# Side-chain swaps in a minibinder against an OsmC-like protein

The starting design is a 66-residue helical minibinder that rests its second and third helices against an OsmC-like protein from Bacillota. The structures and binding outcomes described here all come from computation, not measurement.

Target sequence: MNNIIKNKIVKTSISLEEYIPFKVLIDRKNEPVKYLSYSKDKTSLLEIAVGITSCFISRITLLLSKEYDINNDRLNIDGYEIGDLIINDELKSSCSYFKTHLYEDGIKIVILEEKVFKYIKMDRLYVGLSELNNIVEICLCQLTPDEVKHIKNELDHQ

Starting binder: SEEELADEVLAEKLEEFRRNGGGNREVSIEKALKRLKRLRDSGKISDEVARRSNRRFIKLLSQYSQ

The predicted pose of the binder on its target:
């Protein structure tokens, strides 16, 4: 079961690279990583890098999402805990796919069709968790228009 | 041809990925992307070929388990 560290300020940044929709970098000590990977039939690939020793998330990369929808609303997360997340479940590289939702100022990646019980906020990154602390969704909020434009452009070229 | 140059890069990076036990998909994709961008920037392949080749590699690696 994943564990929550409450009241920890975690700094993140968003990297906008050519040919990549987005990459979120979390400020961590440098260490080897293992991956939680979500993919489906050459249509999607999301990878979450987790430190082998620390079990903290160090990166989240959306590499491929051939299908996504557009929502003409802002992505608002009203209830959250500022903190960090320790990944100590079995690092399951599943063949599960995800759903990508683009908003006016954000992007949401839905990994599980479950109710989100709580959000952990790490800067502009929000991780939505189930009652059992499984990762349900990944949200980037308060993206600038240029950040959204980049993400949309790269998704449209897939 | 442009496609042949790009295919050589992808074959090399796929072989490296497999030799390393298939554990670092993102790293392999980044390395392949750097090589494709180098070919594009030197004028040997177009932006479209680089993008298409990058997509093909990501799709190929998306089928491998960790």
């Amino acid at each position: 079961m994943n564990n929550i560290i409450k009241n920890k300020i975690v700094k993140t940044s968003i990297s906008l690279e050519e040919y990549i929709p987005f990459k979120v970098l979390i400020d961590r000590k440098n260490e080897p990583v293992k991956y939680l990977s979500y993919s489906k039939d050459k249509t999607s690939l999301l990878e979450i890098a987790v430190g082998i020793t620390s079990c903290f998330i160090s990166r989240i990369t959306l590499l491929l999402s051939k299908e996504y929808d557009i929502n003409n609303d802002r992505l608002n997360i009203d209830g959250y805990e500022i903190g960090d997340l320790i990944i100590n479940d079995e690092l399951k590289s599943s063949c599960s796919y995800f759903k990508t939702h683009l908003y006016e100022d954000g992007i949401k990646i839905v990994i599980l069709e479950e109710k989100v019980f709580k959000y952990i906020k790490m800067d502009r990154l929000y991780v939505g968790l189930s009652e059992l602390n499984n990762i349900v969704e990944i949200c980037l909020c308060q993206l600038t228009p240029d950040e959204v434009k980049h993400i949309k452009n790269e998704l449209d070229h897939q | 041809s442009e496609e042949e140059l790009a295919d050589e890069v992808l074959a090399e990076k796929l072989e490296e990925f497999r030799r390393n036990g298939g554990g670092n998909r993102e790293v392999s994709i980044e390395k392949a992307l750097k090589r494709l961008k180098r070919l594009r920037d030197s004028g040997k392949i177009s932006d479209e070929v680089a993008r298409r080749s990058n997509r093909r590699f990501i799709k190929l690696l998306s089928q491998y388990s960790q």

Binder helix 2 forms salt bridges with target Glu18, Lys23, Glu47 and Arg59. Helix 3 lies across target Leu45, Leu63 and Leu64 and reaches the target's C-terminus, and both helices touch the loop carrying target Tyr19. Every swap is made in the binder, on the best design so far, called the current lead.

Design 1. R40H+R51V replaces two binder arginines that touch target Tyr19, with Arg40 also bridging to target Glu18 and Arg51 to target Glu154. This binder is predicted to bind far more weakly than the current lead, and is dropped. No reliable pose emerges. The shorter, largely uncharged replacements probably cannot sustain the salt bridges, though either swap could be responsible.

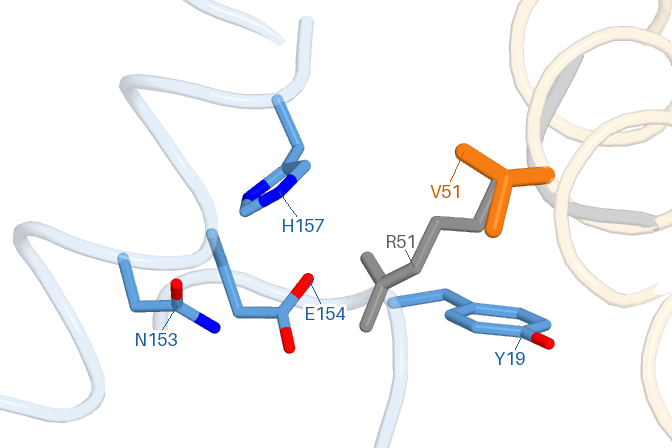
R51V laid onto the earlier pose near target Tyr19, Glu154 and His157, with the old side chain gray, the new one orange and target residues blue. Dashes in these pictures mark polar contacts in a single prediction; the description keeps to bonds found in a majority of the models.

Design 2. E30Y+A50L alters binder Glu30, which pairs with target Lys23, and binder Ala50, which sits against target Tyr19. The variant is modelled as much the weaker binder and is discarded. Its placement is uncertain. A lost charge pair, crowding of the target tyrosine by leucine, or both could explain this.

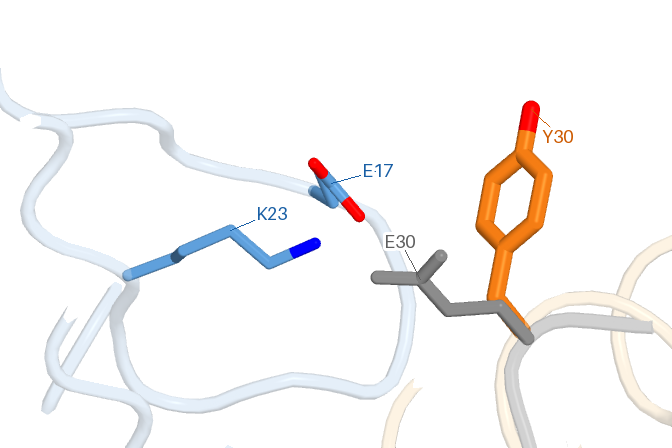
E30Y laid onto the earlier pose beside target Glu17 and Lys23.

Design 3. K59F+S62R changes binder Lys59, which touches target Lys42 and Leu64 and lies near target Lys66, and binder Ser62, which touches target Leu45 and makes a backbone hydrogen bond with target Ser39. With these swaps, the current lead is predicted to be outperformed, and the variant takes its place. The pose shifts: Phe59 meets target Lys42, Leu45 and Leu64, while Arg62 keeps the Leu45 contact and bridges to target Glu47. Removing a positive charge from among target lysines and covering the leucines may both help.

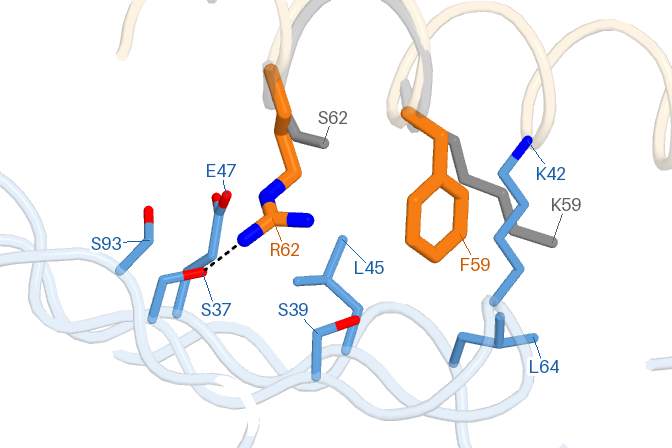
K59F+S62R near target Lys42, Leu45, Glu47 and Leu64, with the earlier binder laid onto the variant's pose.

Design 4. R25P+R62L removes two binder arginines that pair with target Glu47 and rest on target Tyr35 and Leu45, respectively. Once these swaps are made, the computed interaction is undermined, so the current lead stays. Pro25 and Leu62 keep the nonpolar contacts, but both salt bridges disappear, and binder Asn54 leaves target Tyr19. The target glutamate probably needs a positive partner.

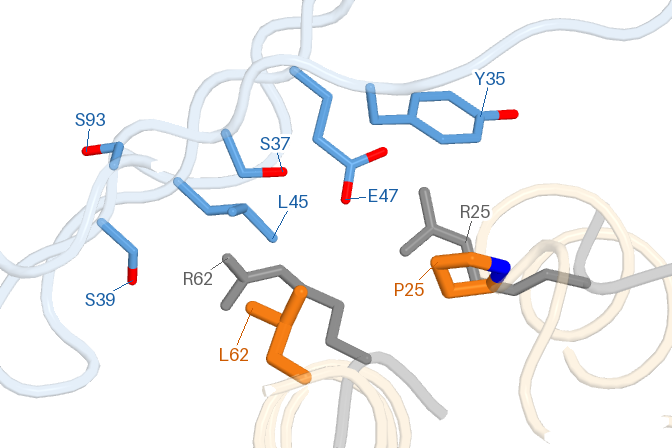
R25P+R62L near target Tyr35, Leu45 and Glu47.

Design 5. K13E+S42E involves binder Lys13 in helix 1 and Ser42 in helix 2, neither in steady contact with the target. Grafting the pair onto the current lead leaves its predicted grip about the same, and the swaps are not kept. Neither glutamate engages the target, which likely explains the indifference.

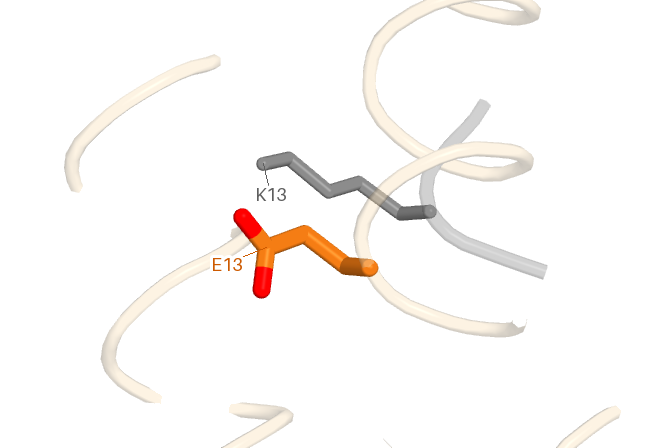
K13E, with no target residue near enough to draw.

Design 6. N54F+R55Y changes helix 3, where binder Asn54 touches target Tyr19 and binder Arg55 now touches target Leu64. For predicted binding, the pair is beneficial, and the variant becomes the current lead. Phe54 spans target Tyr19 and Ile20. Tyr55 lies against target Leu64 and Gln158 and hydrogen-bonds to Gln158 and the Tyr19 backbone. The rings plausibly cover this largely nonpolar surface better, outweighing the loss of the bridge from binder Arg62 to target Glu47.

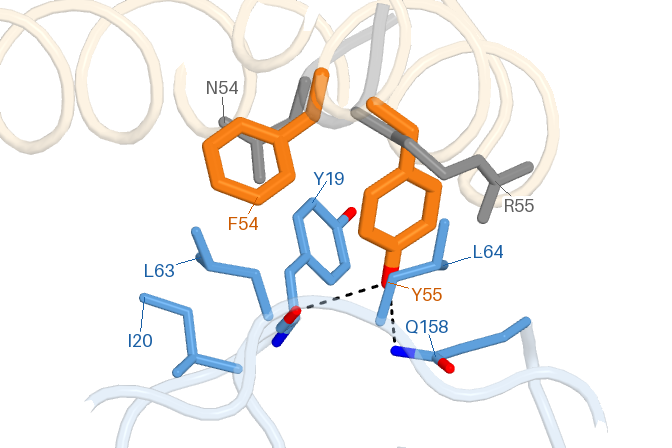
N54F+R55Y among target Tyr19, Ile20, Leu64 and Gln158.

Design 7. R25M+Y55F removes the charge that binder Arg25 offers target Glu47 and the hydroxyl of binder Tyr55, a hydrogen-bond partner of target Tyr19 and Gln158. This binder is expected to bind more weakly than the current lead and is set aside. Met25 still touches target Tyr35, and Phe55 target Leu64 and Gln158, but the polar links are gone. Designs 4 and 7 both lose Arg25, making its salt bridge a suspect.

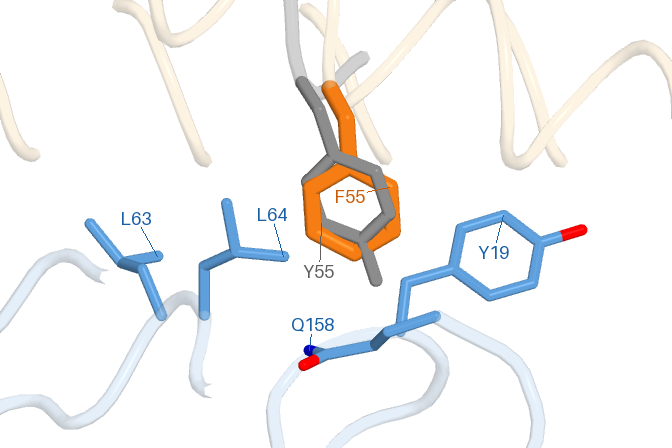
Y55F near target Tyr19, Leu64 and Gln158.

Design 8. E26D+K37L alters binder Glu26, which bridges to target Lys23 and Arg59, and binder Lys37, which bridges to target Glu18. The variant is predicted to be neither clearly stronger nor weaker, and the current lead stands. The shorter Asp26 pairs only with target Arg59, while Leu37 trades a salt bridge for contact with target Glu18 and Tyr19. The effects may be small or may cancel.

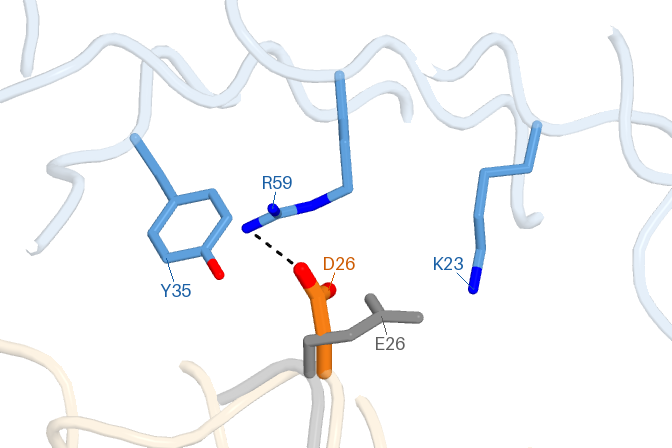
E26D near target Lys23, Tyr35 and Arg59.

Design 9. L33R+K37L changes binder Leu33, which rests on target Tyr19, along with Lys37, the partner of target Glu18. With this pair, the model has the current lead outperformed, and both swaps are carried forward. Arg33 bridges to target Glu17, hydrogen-bonds to the Glu18 backbone and lies along Ile20, while Leu37 repeats its contacts from design 8. Arginine's long stem and charged tip seem suited to this partly acidic, partly nonpolar loop, although L33R is not tested alone.

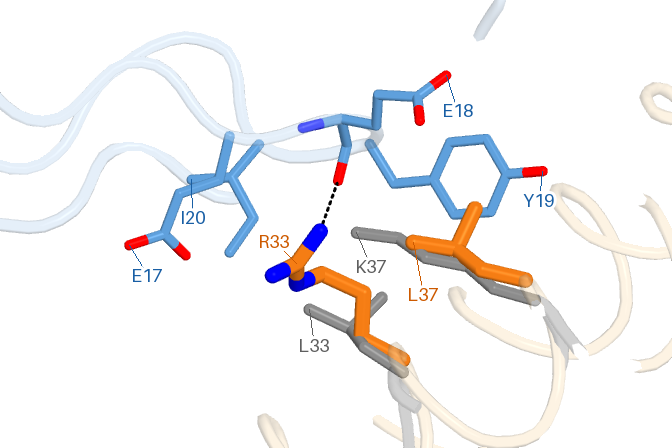
L33R+K37L against target Glu17, Glu18, Tyr19 and Ile20.

Design 10. E26Q+D47G removes two binder acids: Glu26, paired with target Lys23 and Arg59, and Asp47, hydrogen-bonded to target Tyr19. Once they are replaced, the predicted interaction is severely undermined, and the variant is dropped. Gln26 touches target Tyr35 and Arg59 and hydrogen-bonds to target Glu47, but forms no salt bridge. Gly47 only grazes target Tyr19 and may also loosen helix 3. Either loss could matter.

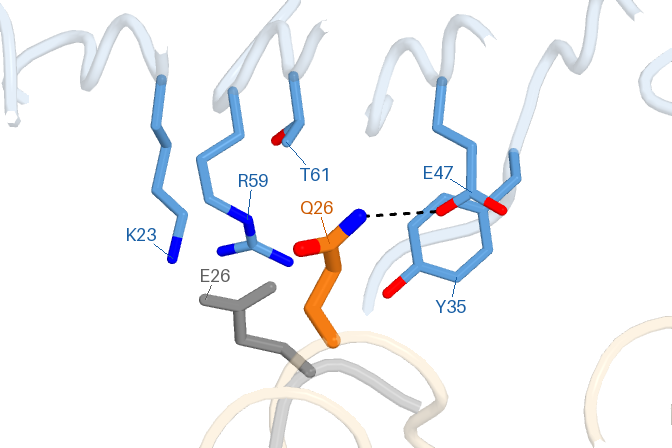
E26Q near target Lys23, Tyr35, Glu47 and Arg59.

Design 11. S42E+I58A changes binder Ser42, away from the interface, and binder Ile58, by now only brushing target Leu45 and Leu63. Grafting these onto the current lead leaves its modelled grip essentially unchanged, and neither is retained. Glu42 finds no partner, and Ala58 is as marginal as the isoleucine. Binder Phe54 gains contact with target Leu63, perhaps compensating for the smaller side chain.

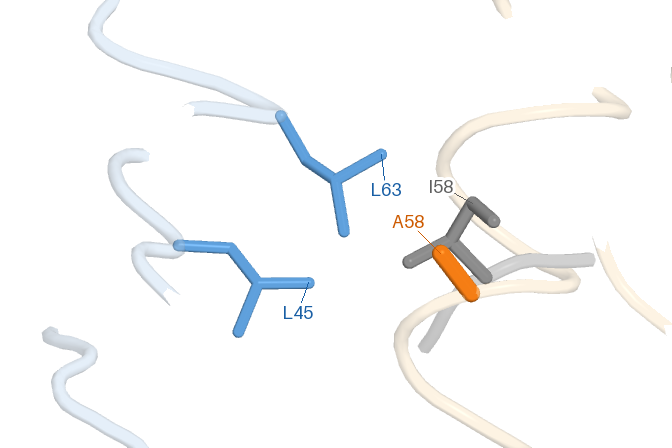
I58A beside target Leu45 and Leu63.

Design 12. E26Q+D47L again replaces binder Glu26, the partner of target Lys23 and Arg59, and binder Asp47, the partner of target Tyr19. For computed binding, the pair is highly detrimental, and it is discarded. The model cannot place the binder with confidence. Leucine favors helices yet brings no rescue, suggesting that the lost polar contacts matter more than glycine's flexibility in design 10.

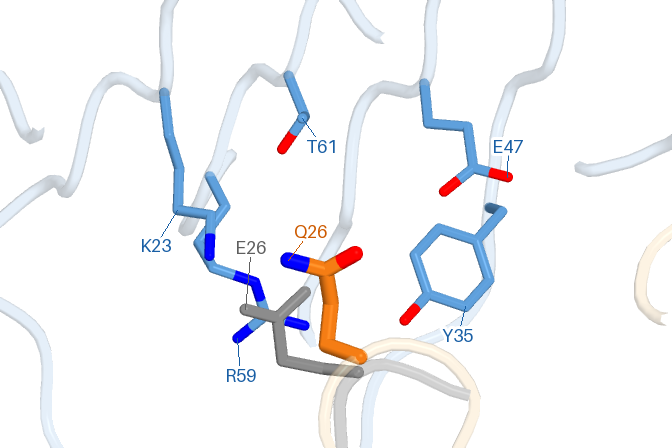
E26Q with target Lys23, Tyr35, Glu47, Arg59 and Thr61.

Design 13. A50P+F54H changes binder Ala50 and Phe54, which both lie against target Tyr19, with Phe54 also reaching target Ile20. This binder is predicted to bind far more weakly than the current lead and is not kept. Both new residues touch target Tyr19, but the Ile20 contact vanishes, as does the hydrogen bond from binder Asp47. Proline may distort helix 3, and histidine offers a smaller, more polar ring.

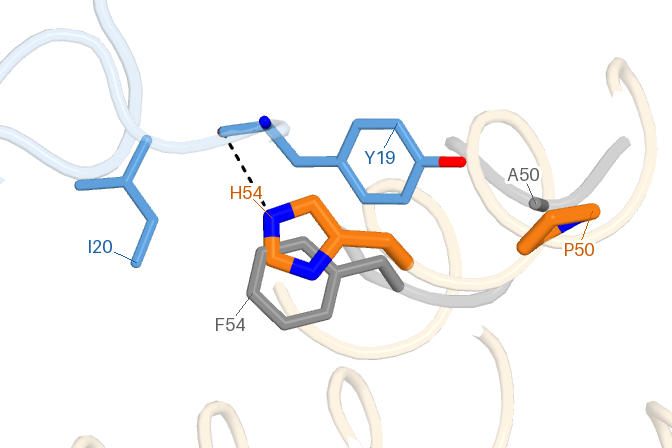
A50P+F54H beside target Tyr19 and Ile20.

Design 14. Y55L+F59D replaces binder Tyr55, which contacts target Tyr19, Leu64 and Gln158, and binder Phe59, which covers target Lys42, Leu45 and Leu64. The variant is modelled as about equally strong, so the current lead remains. Leu55 retains only target Gln158, while Asp59 leaves the leucines and bridges to target Lys42. That charge pair may offset the lost contacts. Tyr55's hydrogen bond is dispensable here, which further implicates Arg25 in design 7.

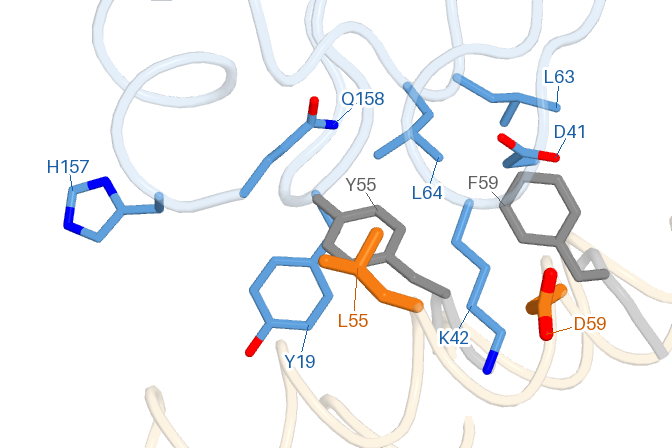
Y55L+F59D near target Tyr19, Lys42, Leu64 and Gln158.

Design 15. L5I+R62N alters binder Leu5, which has no steady target contact, and binder Arg62, now touching target Leu45 and hydrogen-bonded to target Ser37. With these swaps, the current lead is roughly matched in predicted binding, and it stays. Ile5 remains off the interface, while Asn62 keeps the Leu45 contact and bonds to target Ser39 instead. A neutral polar residue apparently suffices here.

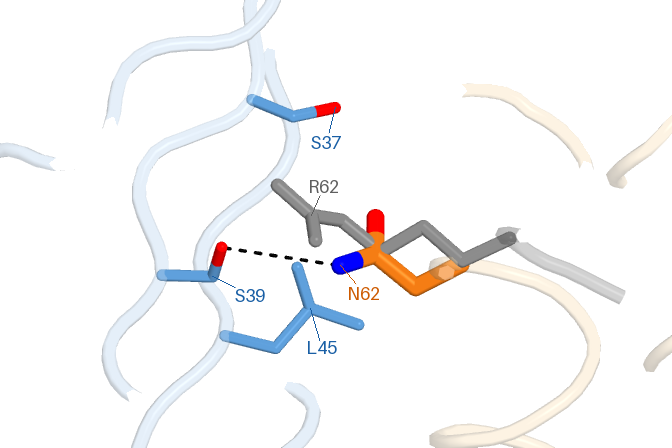
R62N near target Ser37, Ser39 and Leu45.

Design 16. R33F+D47Y replaces binder Arg33, which engages target Glu17, Glu18 and Ile20, and binder Asp47, hydrogen-bonded to target Tyr19. Once these swaps are made, the computed interaction is greatly weakened, and the variant is dropped. Both rings touch target Tyr19, but the old polar links disappear. Aromatic contact seems a poor substitute for them, though the two swaps cannot be separated.

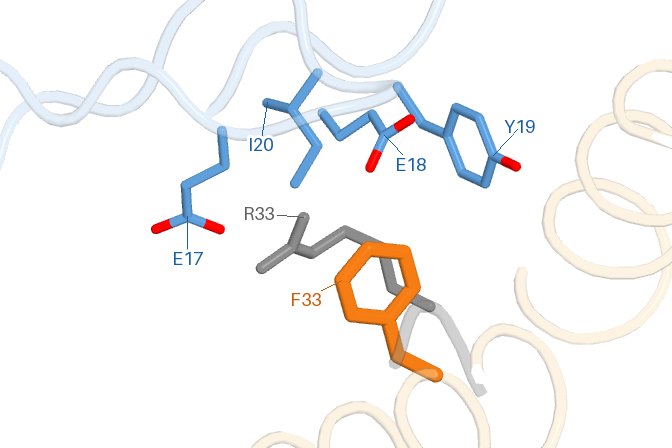
R33F near target Glu17, Glu18, Tyr19 and Ile20.

The best overall is design 9, carrying L33R+K37L+N54F+R55Y+K59F+S62R. It is predicted to bind far better than the starting design, with a confidently modelled interface.

Final binder: SEEELADEVLAEKLEEFRRNGGGNREVSIEKARKRLLRLRDSGKISDEVARRSFYRFIFLLRQYSQ

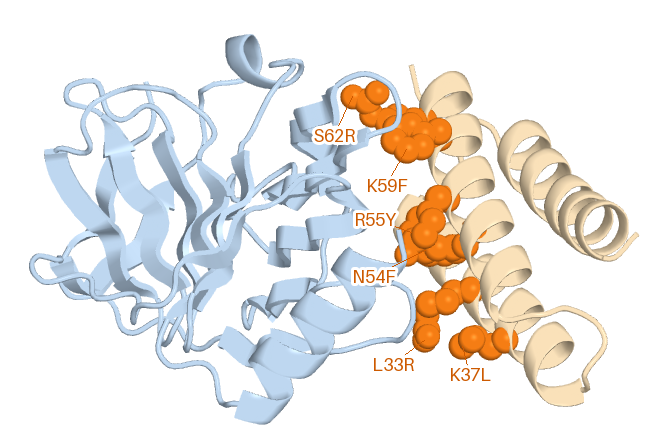
The final complex, with the target pale blue, the binder pale orange and side chains that differ from the start as orange spheres.

The predictions favor a binder that surrounds target Tyr19 and Ile20 with nonpolar side chains and pairs with the nearby charges. Because all swaps come in pairs, individual preferences remain inferences. Around this loop, the favored binder residues are leucine at 37, a small alanine at 50, phenylalanine at 54 and a hydrogen-bonding aspartate at 47. Binder arginines at 25, 33, 40 and 51 meet target Glu47, Glu17, Glu18 and Glu154, respectively, and an acid at binder position 26 meets target Arg59.

Binder Tyr55 and Phe59 suit the surface around target Leu64, although leucine and aspartate together do about as well. Position 62 accepts arginine or asparagine, and binder positions 5, 13, 42 and 58 tolerate the swaps tried. The predictions argue against stripping the charge from binder Arg25 or Glu26, replacing Asp47 or the loop-facing arginines, and putting bulk or proline at position 50.